# Side-chain swaps in a minibinder for a Leptospirillum DUF6036 domain-containing protein

Target sequence: MNITNIHSLNECLVFAKNQAFPIGLIVIGGVAMELYGLPRGTMDIDAEISCDSDFYEALVHHLKEKGIQFNIGDNIDHWGVVPLPSGYRERARRIFEDHGTEVKILDPLDFIFSKLRRGVAQDMEDALAVARHFALSSQDVSDHTNKVNFPLSDETFLFKKRLRQFLAILEKDSDQQGKNPV

Starting binder, 68 residues: MRREEREFDRLARILKSGDLSDEEFRRAFAKLVDLRFVIERRSPPGDPRRERIQRVLIDIFRNWLDSQ

Here is the predicted structure of the unmutated complex.
Amino acid sequence: MNITNIHSLNECLVFAKNQAFPIGLIVIGGVAMELYGLPRGTMDIDAEISCDSDFYEALVHHLKEKGIQFNIGDNIDHWGVVPLPSGYRERARRIFEDHGTEVKILDPLDFIFSKLRRGVAQDMEDALAVARHFALSSQDVSDHTNKVNFPLSDETFLFKKRLRQFLAILEKDSDQQGKNPV
Amino acid sequence: MRREEREFDRLARILKSGDLSDEEFRRAFAKLVDLRFVIERRSPPGDPRRERIQRVLIDIFRNWLDSQ
């Protein structure tokens, strides 16, 4: 049986319901990709979690018992030196709510920036897939950059290099679409 | 916008029927999410359709979870 990211998300939600401990999730990574309609066939759960610390420990134990790979923490902003665009929590869209438990999905622009932070080849491909899927322009991404509080770090230089490469690809896509006669 | 909203409602009814395999549900639910983003990009801030669409989508996912 092929298990997808949404099945792994379901394990988290069923466990939370059975324990009567509400959790808040903001899903990113492969779960977000699957929910955007762009599945990659991974089973990992990448999410920001808001819950009691005792419940967090119980959830982590449960996921390990189930053999589910995960990266879950209370502040995904700190998962890289370059933070996510400010306001990402407010932009996340709620897709589940029950008895105090909620699941939100990152806005596609915030997802793109989450991928640019690490920026290995697969991350860049994921970011491009999302930008193309939602018809996000280089201008949309460039404008969104203004929400990032760039630290004084070598990582900022690397991030901006990846961003320039990403924007150049999107500019090429826009030029191809606007060219006549096709 | 009315076409996308009608398609959202049509697909929502299919998901509520409970006749879908898990794979069919996941694919159909992803289409609902996509339609939500399309409708939200094309609607003014505060449009009551945004809250309605969110509530429908939440109810569908919750009901699916309860059936697992």
């Amino acid at each position: 049986m092929n298990i997808t990211n949404i099945h792994s998300l379901n394990e988290c939600l069923v466990f939370a319901k059975n324990q009567a401990f509400p959790i808040g999730l903001i899903v990113i990574g492969g779960v977000a990709m699957e929910l955007y309609g762009l599945p990659r066939g991974t089973m990992d759960i990448d999410a920001e979690i808001s819950c009691d610390s005792d419940f967090y420990e119980a959830l982590v134990h449960h996921l390990k018992e189930k053999g589910i790979q995960f990266n879950i923490g209370d502040n995904i902003d700190h998962w890289g030196v370059v933070p996510l665009p400010s306001g990402y929590r407010e932009r996340a869209r709620r897709i589940f709510e029950d008895h105090g438990t909620e699941v939100k999905i990152l806005d596609p622009l915030d997802f793109i920036f989450s991928k640019l932070r690490r920026g290995v080849a697969q991350d860049m491909e994921d970011a491009l897939a999302v930008a193309r899927h939602f018809a996000l322009s280089s201008q949309d991404v460039s404008d969104h950059t203004n929400k990032v509080n760039f630290p004084l770090s070598d990582e900022t230089f690397l991030f901006k290099k990846r961003l320039r490469q990403f924007l150049a690809i999107l500019e090429k896509d826009s030029d191809q679409q606007g060219k006549n006669p096709v | 916008m009315r076409r996308e909203e009608r398609e959202f409602d049509r697909l929502a009814r299919i998901l509520k029927s409970g006749d879908l395999s898990d794979e069919e549900f996941r694919r159909a639910f992803a289409k609902l999410v996509d339609l939500r983003f399309v409708i939200e990009r094309r609607s003014p801030p505060g449009d009551p359709r945004r809250e309605r669409i969110q509530r429908v989508l939440i109810d569908i996912f919750r009901n699916w979870l309860d059936s697992q």

The binder's second and third helices face the target. The site includes a strand running from Arg93 to Asp98, a helix bearing Ile6, Leu9, Asn10, Leu13 and Lys17, and a patch around Leu35, Tyr36, Pro108 and Phe134. All structures and binding effects here are computed rather than measured, and may be mistaken.

Each design is made from the best design so far and compared with it.

## Along the target's strand

Are R36M and D59S likely to make the binder stickier toward the target?

Prediction: No, likely much less sticky. On helix 2, the binder's Arg36 rests against target Arg93 despite their shared charge, and hydrogen-bonds to the backbone of Arg94. Methionine keeps the packing but loses the bond, and binder Arg50 now lies near Arg93. Position 59, on helix 3, makes no lasting contact as either residue. Neither swap can be singled out here.

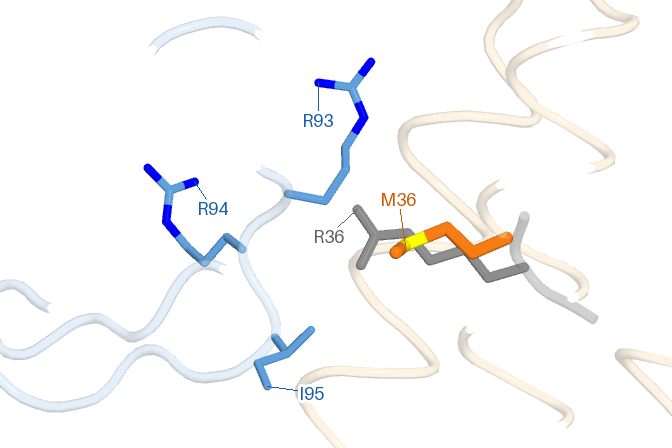
R36M by target Arg93, Arg94 and Ile95, with the old side chain gray, the new one orange and target residues blue. Only one of the repeated predictions is pictured each time, with dashes for its possible hydrogen bonds; the text counts only contacts that most of the models share.

Would you keep the I58K and R62H variant or drop it?

Prediction: Drop it; binding suffers badly, and no reliable placement emerges. On helix 3, binder Ile58 lies across target Arg94 to Glu97, while Arg62 touches Phe96 and Asp98 and hydrogen-bonds to the Glu97 backbone. Lysine may be unwelcome on this partly hydrophobic surface, but histidine could also contribute.

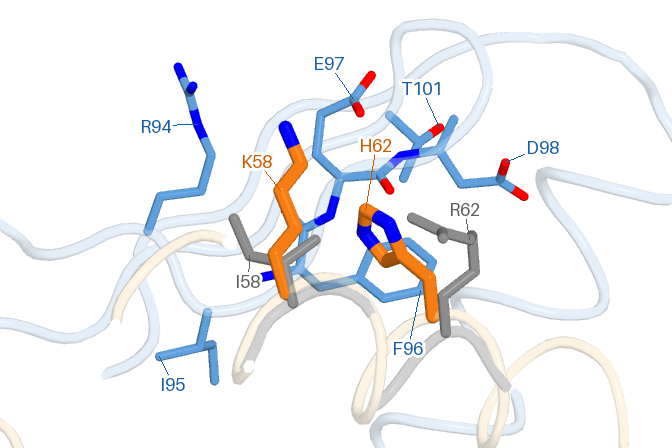
I58K and R62H laid onto the earlier pose, by target Arg94 to Asp98 and Thr101.

Does Q54E improve binding, or is it a liability?

Prediction: It improves binding. The binder's Gln54, on helix 3, only grazes target Arg94. Glutamate has the same reach and adds a negative charge, forming a salt bridge that probably explains the gain. Q54E is carried forward.

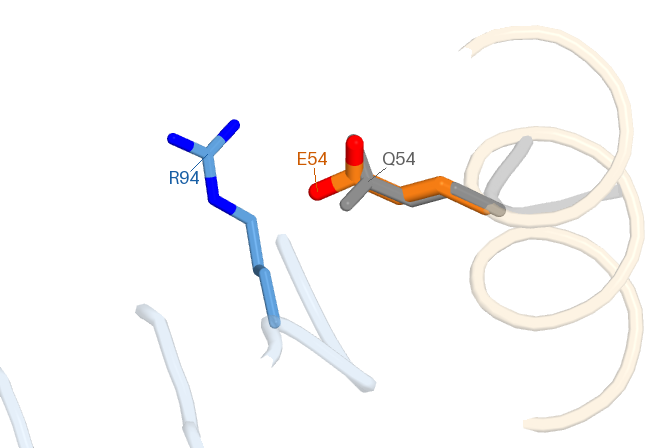
Q54E beside target Arg94.

## The target's first helix and the strand's edge

If E40Q and W64M were adopted, would they be worth keeping for binding purposes?

Prediction: No, binding declines steeply, leaving the binder's position uncertain. Binder Glu40, on helix 2, forms a salt bridge with target Arg93, and Trp64, on helix 3, covers Ile6 and Asn10. The pair removes both a complementary charge and a broad ring, and either could matter.

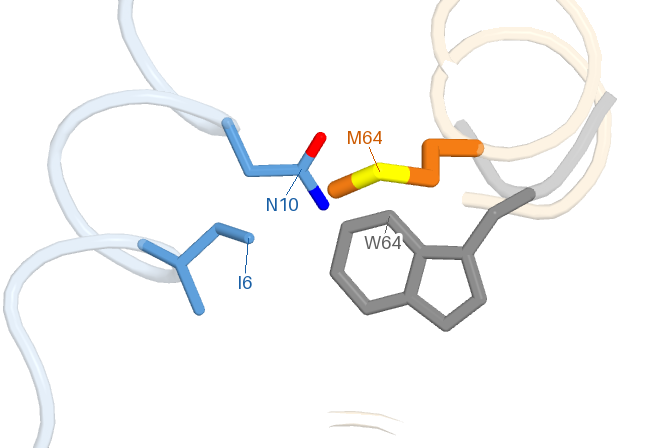
W64M laid onto the earlier pose, by target Ile6 and Asn10.

Do R26Q and L65Y reduce the binder's affinity for the target?

Prediction: Yes, affinity seems to decrease. On helix 2, the binder's Gln26 keeps arginine's contacts with target Thr4 and Ile6, and adds hydrogen bonds to Thr4 and the Asn5 backbone. Near the end of helix 3, Leu65 nestles among target Asn10, Leu13, Val14 and Phe96. Tyrosine leaves Asn10, reaches Lys17 and bonds to the Leu13 backbone. Extra hydrogen bonds evidently do not guarantee a better prediction.

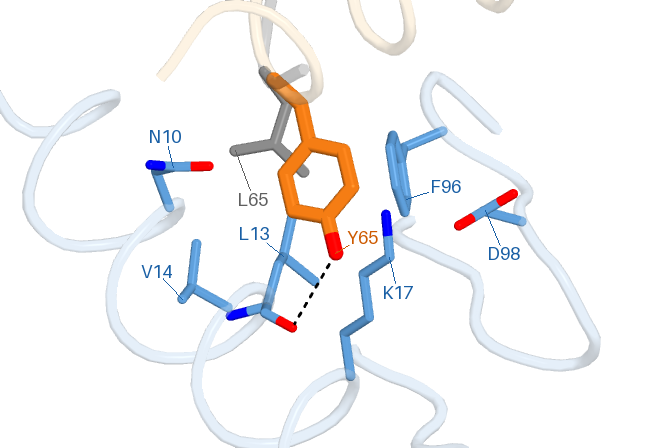
L65Y among target Asn10, Leu13, Val14, Lys17, Phe96 and Asp98.

Is L65Y alone likely to make the binder stickier?

Prediction: No, likely far less sticky. The binder's Tyr65 touches target Val14, Lys17 and Phe96 but gives up Asn10 and Leu13, suggesting that the ring is too bulky for leucine's niche. Binder Arg26 also loses Thr4. The milder decline in the previous design hints that R26Q partly compensates there.

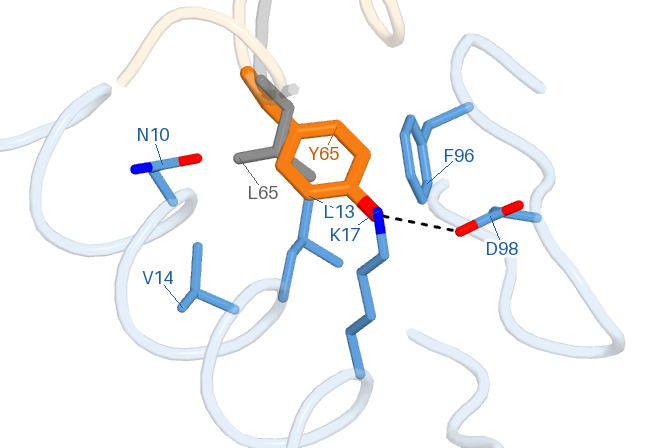
L65Y alone, with target Asn10, Leu13, Val14, Lys17, Phe96 and Asp98.

Would you keep the E54D variant or drop it?

Prediction: Drop it; binding falls sharply, with no dependable model of the complex. Aspartate keeps the charge of the binder's Glu54 but is one carbon shorter, so it may not reach target Arg94. It also favors helices less. That may matter, because the starting glutamine manages without the salt bridge.

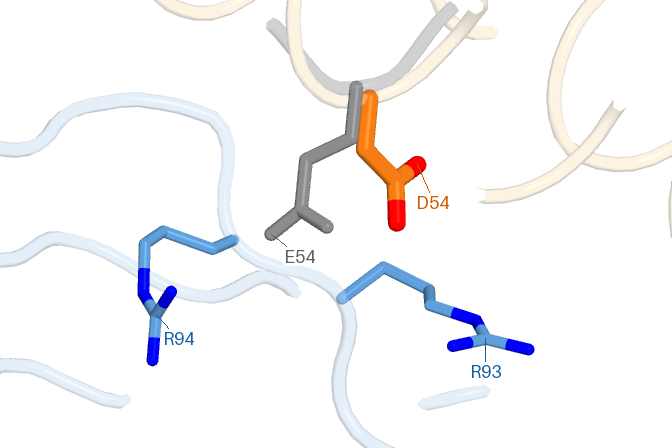
E54D near target Arg93 and Arg94.

Do E54M and F61L improve binding, or are they a liability?

Prediction: Together they are a severe liability, and the binder finds no clear seat. Methionine cannot form the salt bridge to target Arg94. On helix 3, binder Phe61 occupies a hydrophobic hollow lined by target Ile6, Leu9, Leu13, Ile95 and Phe96, which the smaller leucine may underfill. The two effects cannot be separated.

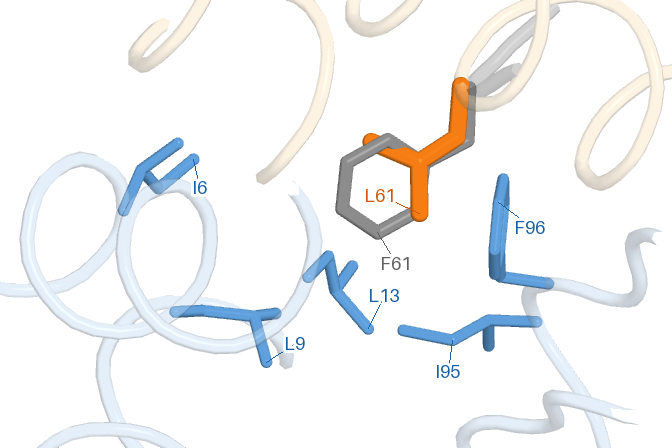
F61L among target Ile6, Leu9, Leu13, Ile95 and Phe96.

## The face of the binder's second helix

If A30S were adopted, would it be worth keeping for binding purposes?

Prediction: Not especially; binding barely changes. Binder Ala30 brushes the target from Glu34 to Gly37, and serine adds a hydrogen bond to the Glu34 backbone. That bond may merely replace one with water. Alanine stays.

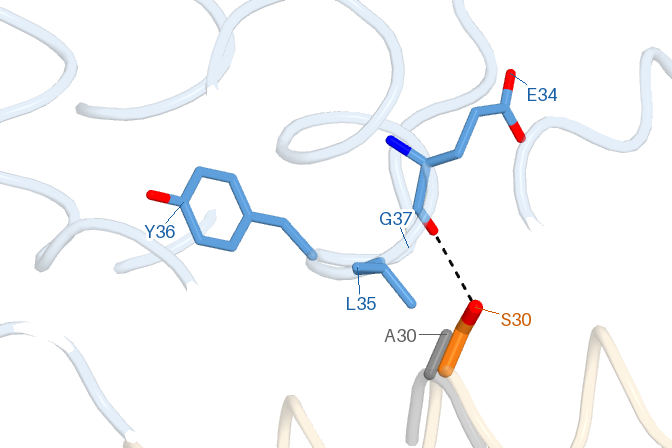
A30S beside target Glu34, Leu35, Tyr36 and Gly37.

Do R36Y and R41M reduce the binder's affinity?

Prediction: Yes, affinity seems to decrease greatly. The binder's Tyr36 keeps arginine's contact with target Arg93 and its bond to the Arg94 backbone, and adds Ile95. Binder Met41 trades arginine's salt bridge with target Asp140 for packing against Phe134 and Leu136. Losing that charge pair is a plausible cause, though tyrosine may share the responsibility. The pair is discarded.

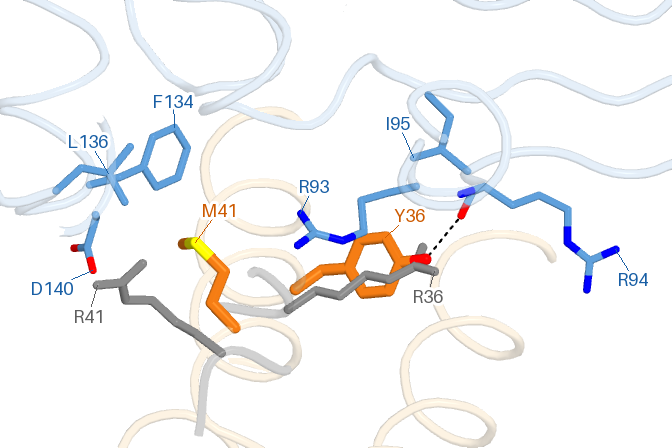
R36Y and R41M with target Arg93, Arg94, Ile95, Phe134, Leu136 and Asp140.

Is R36M alone likely to make the binder stickier?

Prediction: No, likely unchanged. Methionine again lies against target Arg93 without the bond to the Arg94 backbone, while binder Arg26, Phe37 and Glu40 pick up contacts nearby. That bond therefore looks dispensable. The first design's decline may stem from D59S or the combination, although that design also lacks Glu54. Arg36 stays.

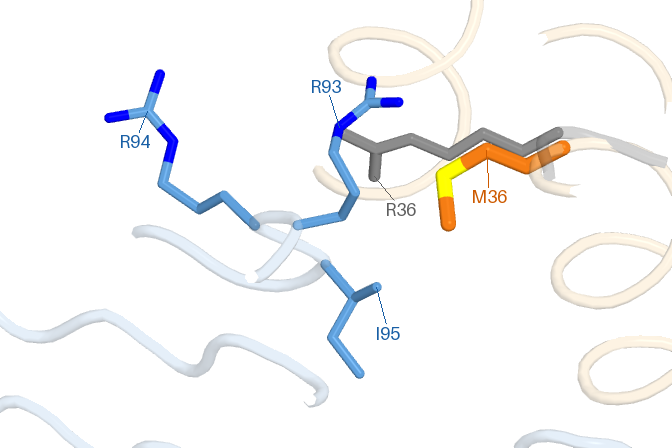
R36M alone, by target Arg93, Arg94 and Ile95.

Would you keep the F37R and I58Q variant or drop it?

Prediction: Drop it; binding suffers heavily, and the docking becomes unreliable. Binder Phe37 sits among target Tyr36, Arg93, Ile105, Pro108 and Phe134, where arginine would bring a positive charge into mostly nonpolar surroundings and close to Arg93. Glutamine likewise replaces Ile58's hydrophobic surface on the strand with a polar one. Either could account for the loss.

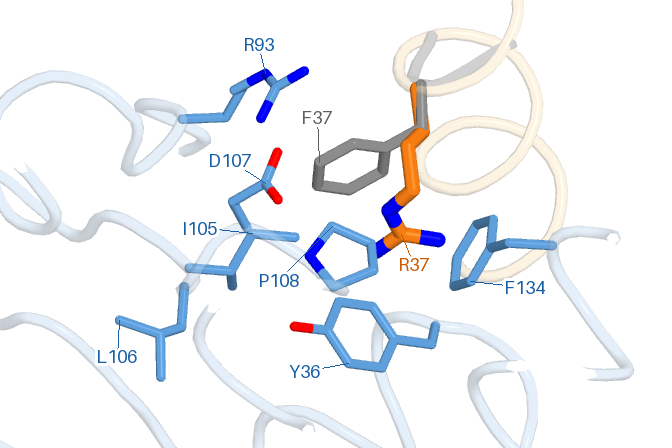
F37R laid onto the earlier pose, by target Tyr36, Arg93, Ile105 to Pro108 and Phe134.

## Around target Phe96

Do V38K and R62V improve binding, or are they a liability?

Prediction: They improve binding. On helix 2, binder Val38 has no persistent contact, and lysine only skims target His133. On helix 3, Val62 keeps arginine's packing against target Phe96 and Asp98 but loses the bond to the Glu97 backbone. These contacts do not explain the gain, and neither swap can claim it alone. Both are carried forward.

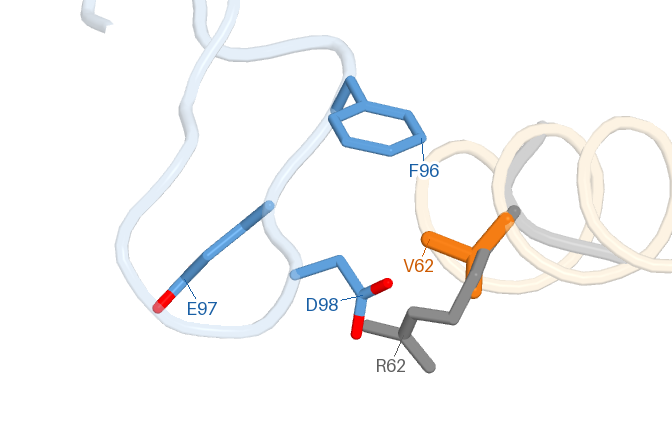
R62V beside target Phe96, Glu97 and Asp98.

If R36M and F61V were adopted, would they be worth keeping for binding purposes?

Prediction: No, binding declines drastically, and no trustworthy arrangement is found. The binder loses Arg36's hydrogen bond and Phe61's ring, which meets target Leu9, Leu13, Ile95 and Phe96. Since R36M alone is neutral in an earlier design, the likelier cause is valine leaving the hollow underfilled.

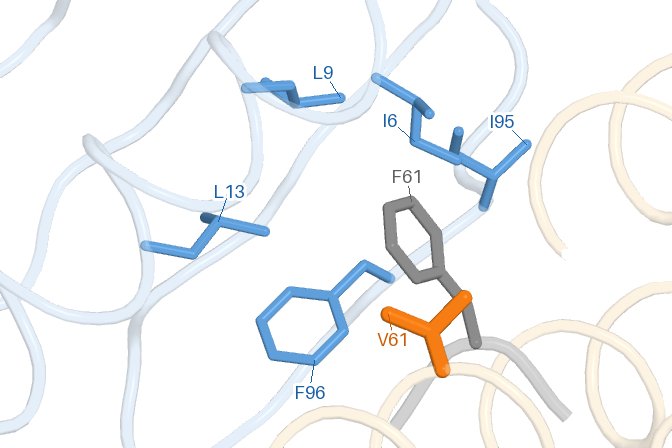
F61V among target Ile6, Leu9, Leu13, Ile95 and Phe96.

Do D22L and F61W reduce the binder's affinity?

Prediction: No, affinity seems to increase. On helix 2, binder Asp22 has no regular partner, whereas leucine settles against target Ile6 and His7. Trp61 keeps phenylalanine's contacts, extends to target Ile6 and Val103, and hydrogen-bonds to Asn10. Binder Phe25 also gains Ile6, while Trp64 lets go of Asn10. Fuller hydrophobic packing probably helps, though the credit cannot be divided. Both swaps are kept.

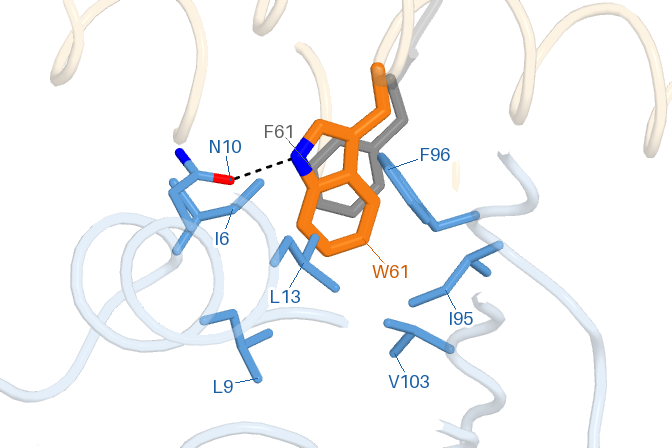
F61W among target Ile6, Leu9, Asn10, Leu13, Ile95, Phe96 and Val103.

## The whole interface

The best design overall carries D22L, V38K, Q54E, F61W and R62V. It is predicted to bind far better than the starting binder, with a confidently modelled interface.

Final binder: MRREEREFDRLARILKSGDLSLEEFRRAFAKLVDLRFKIERRSPPGDPRRERIERVLIDIWVNWLDSQ

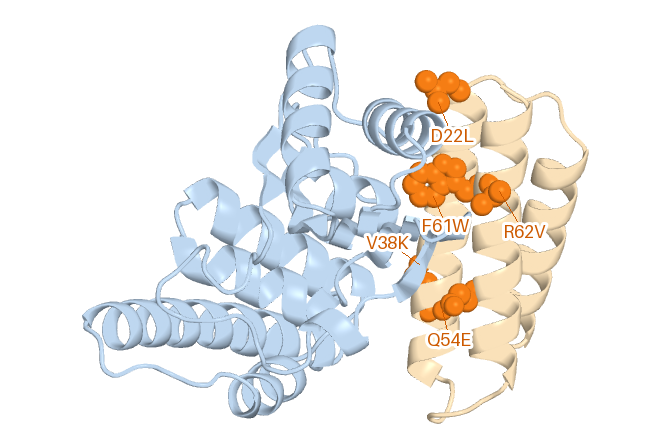
The final complex, with the target pale blue, the binder pale orange and side chains that differ from the start as orange spheres.

The predictions favor a hydrophobic center: a large aromatic at binder position 61, isoleucine at 58 along the target's strand, phenylalanine at 37 near target Pro108 and Phe134, and leucine at 65. Leucine at 22, paired with Trp61, extends the coverage of target Ile6.

Around that center they favor complementary charges, most clearly glutamate at binder position 54 reaching target Arg94. The best design also retains Glu40 opposite target Arg93 and Arg41 opposite Asp140, though neither is tested alone. Binder positions 30 and 36 tolerate serine and methionine respectively, and 62 can do without arginine's hydrogen bond.

The clearest things to avoid are aspartate at 54 and tyrosine at 65. On the evidence of paired swaps, the predictions also disfavor smaller side chains at 61 and polar or charged ones at 37 and 58.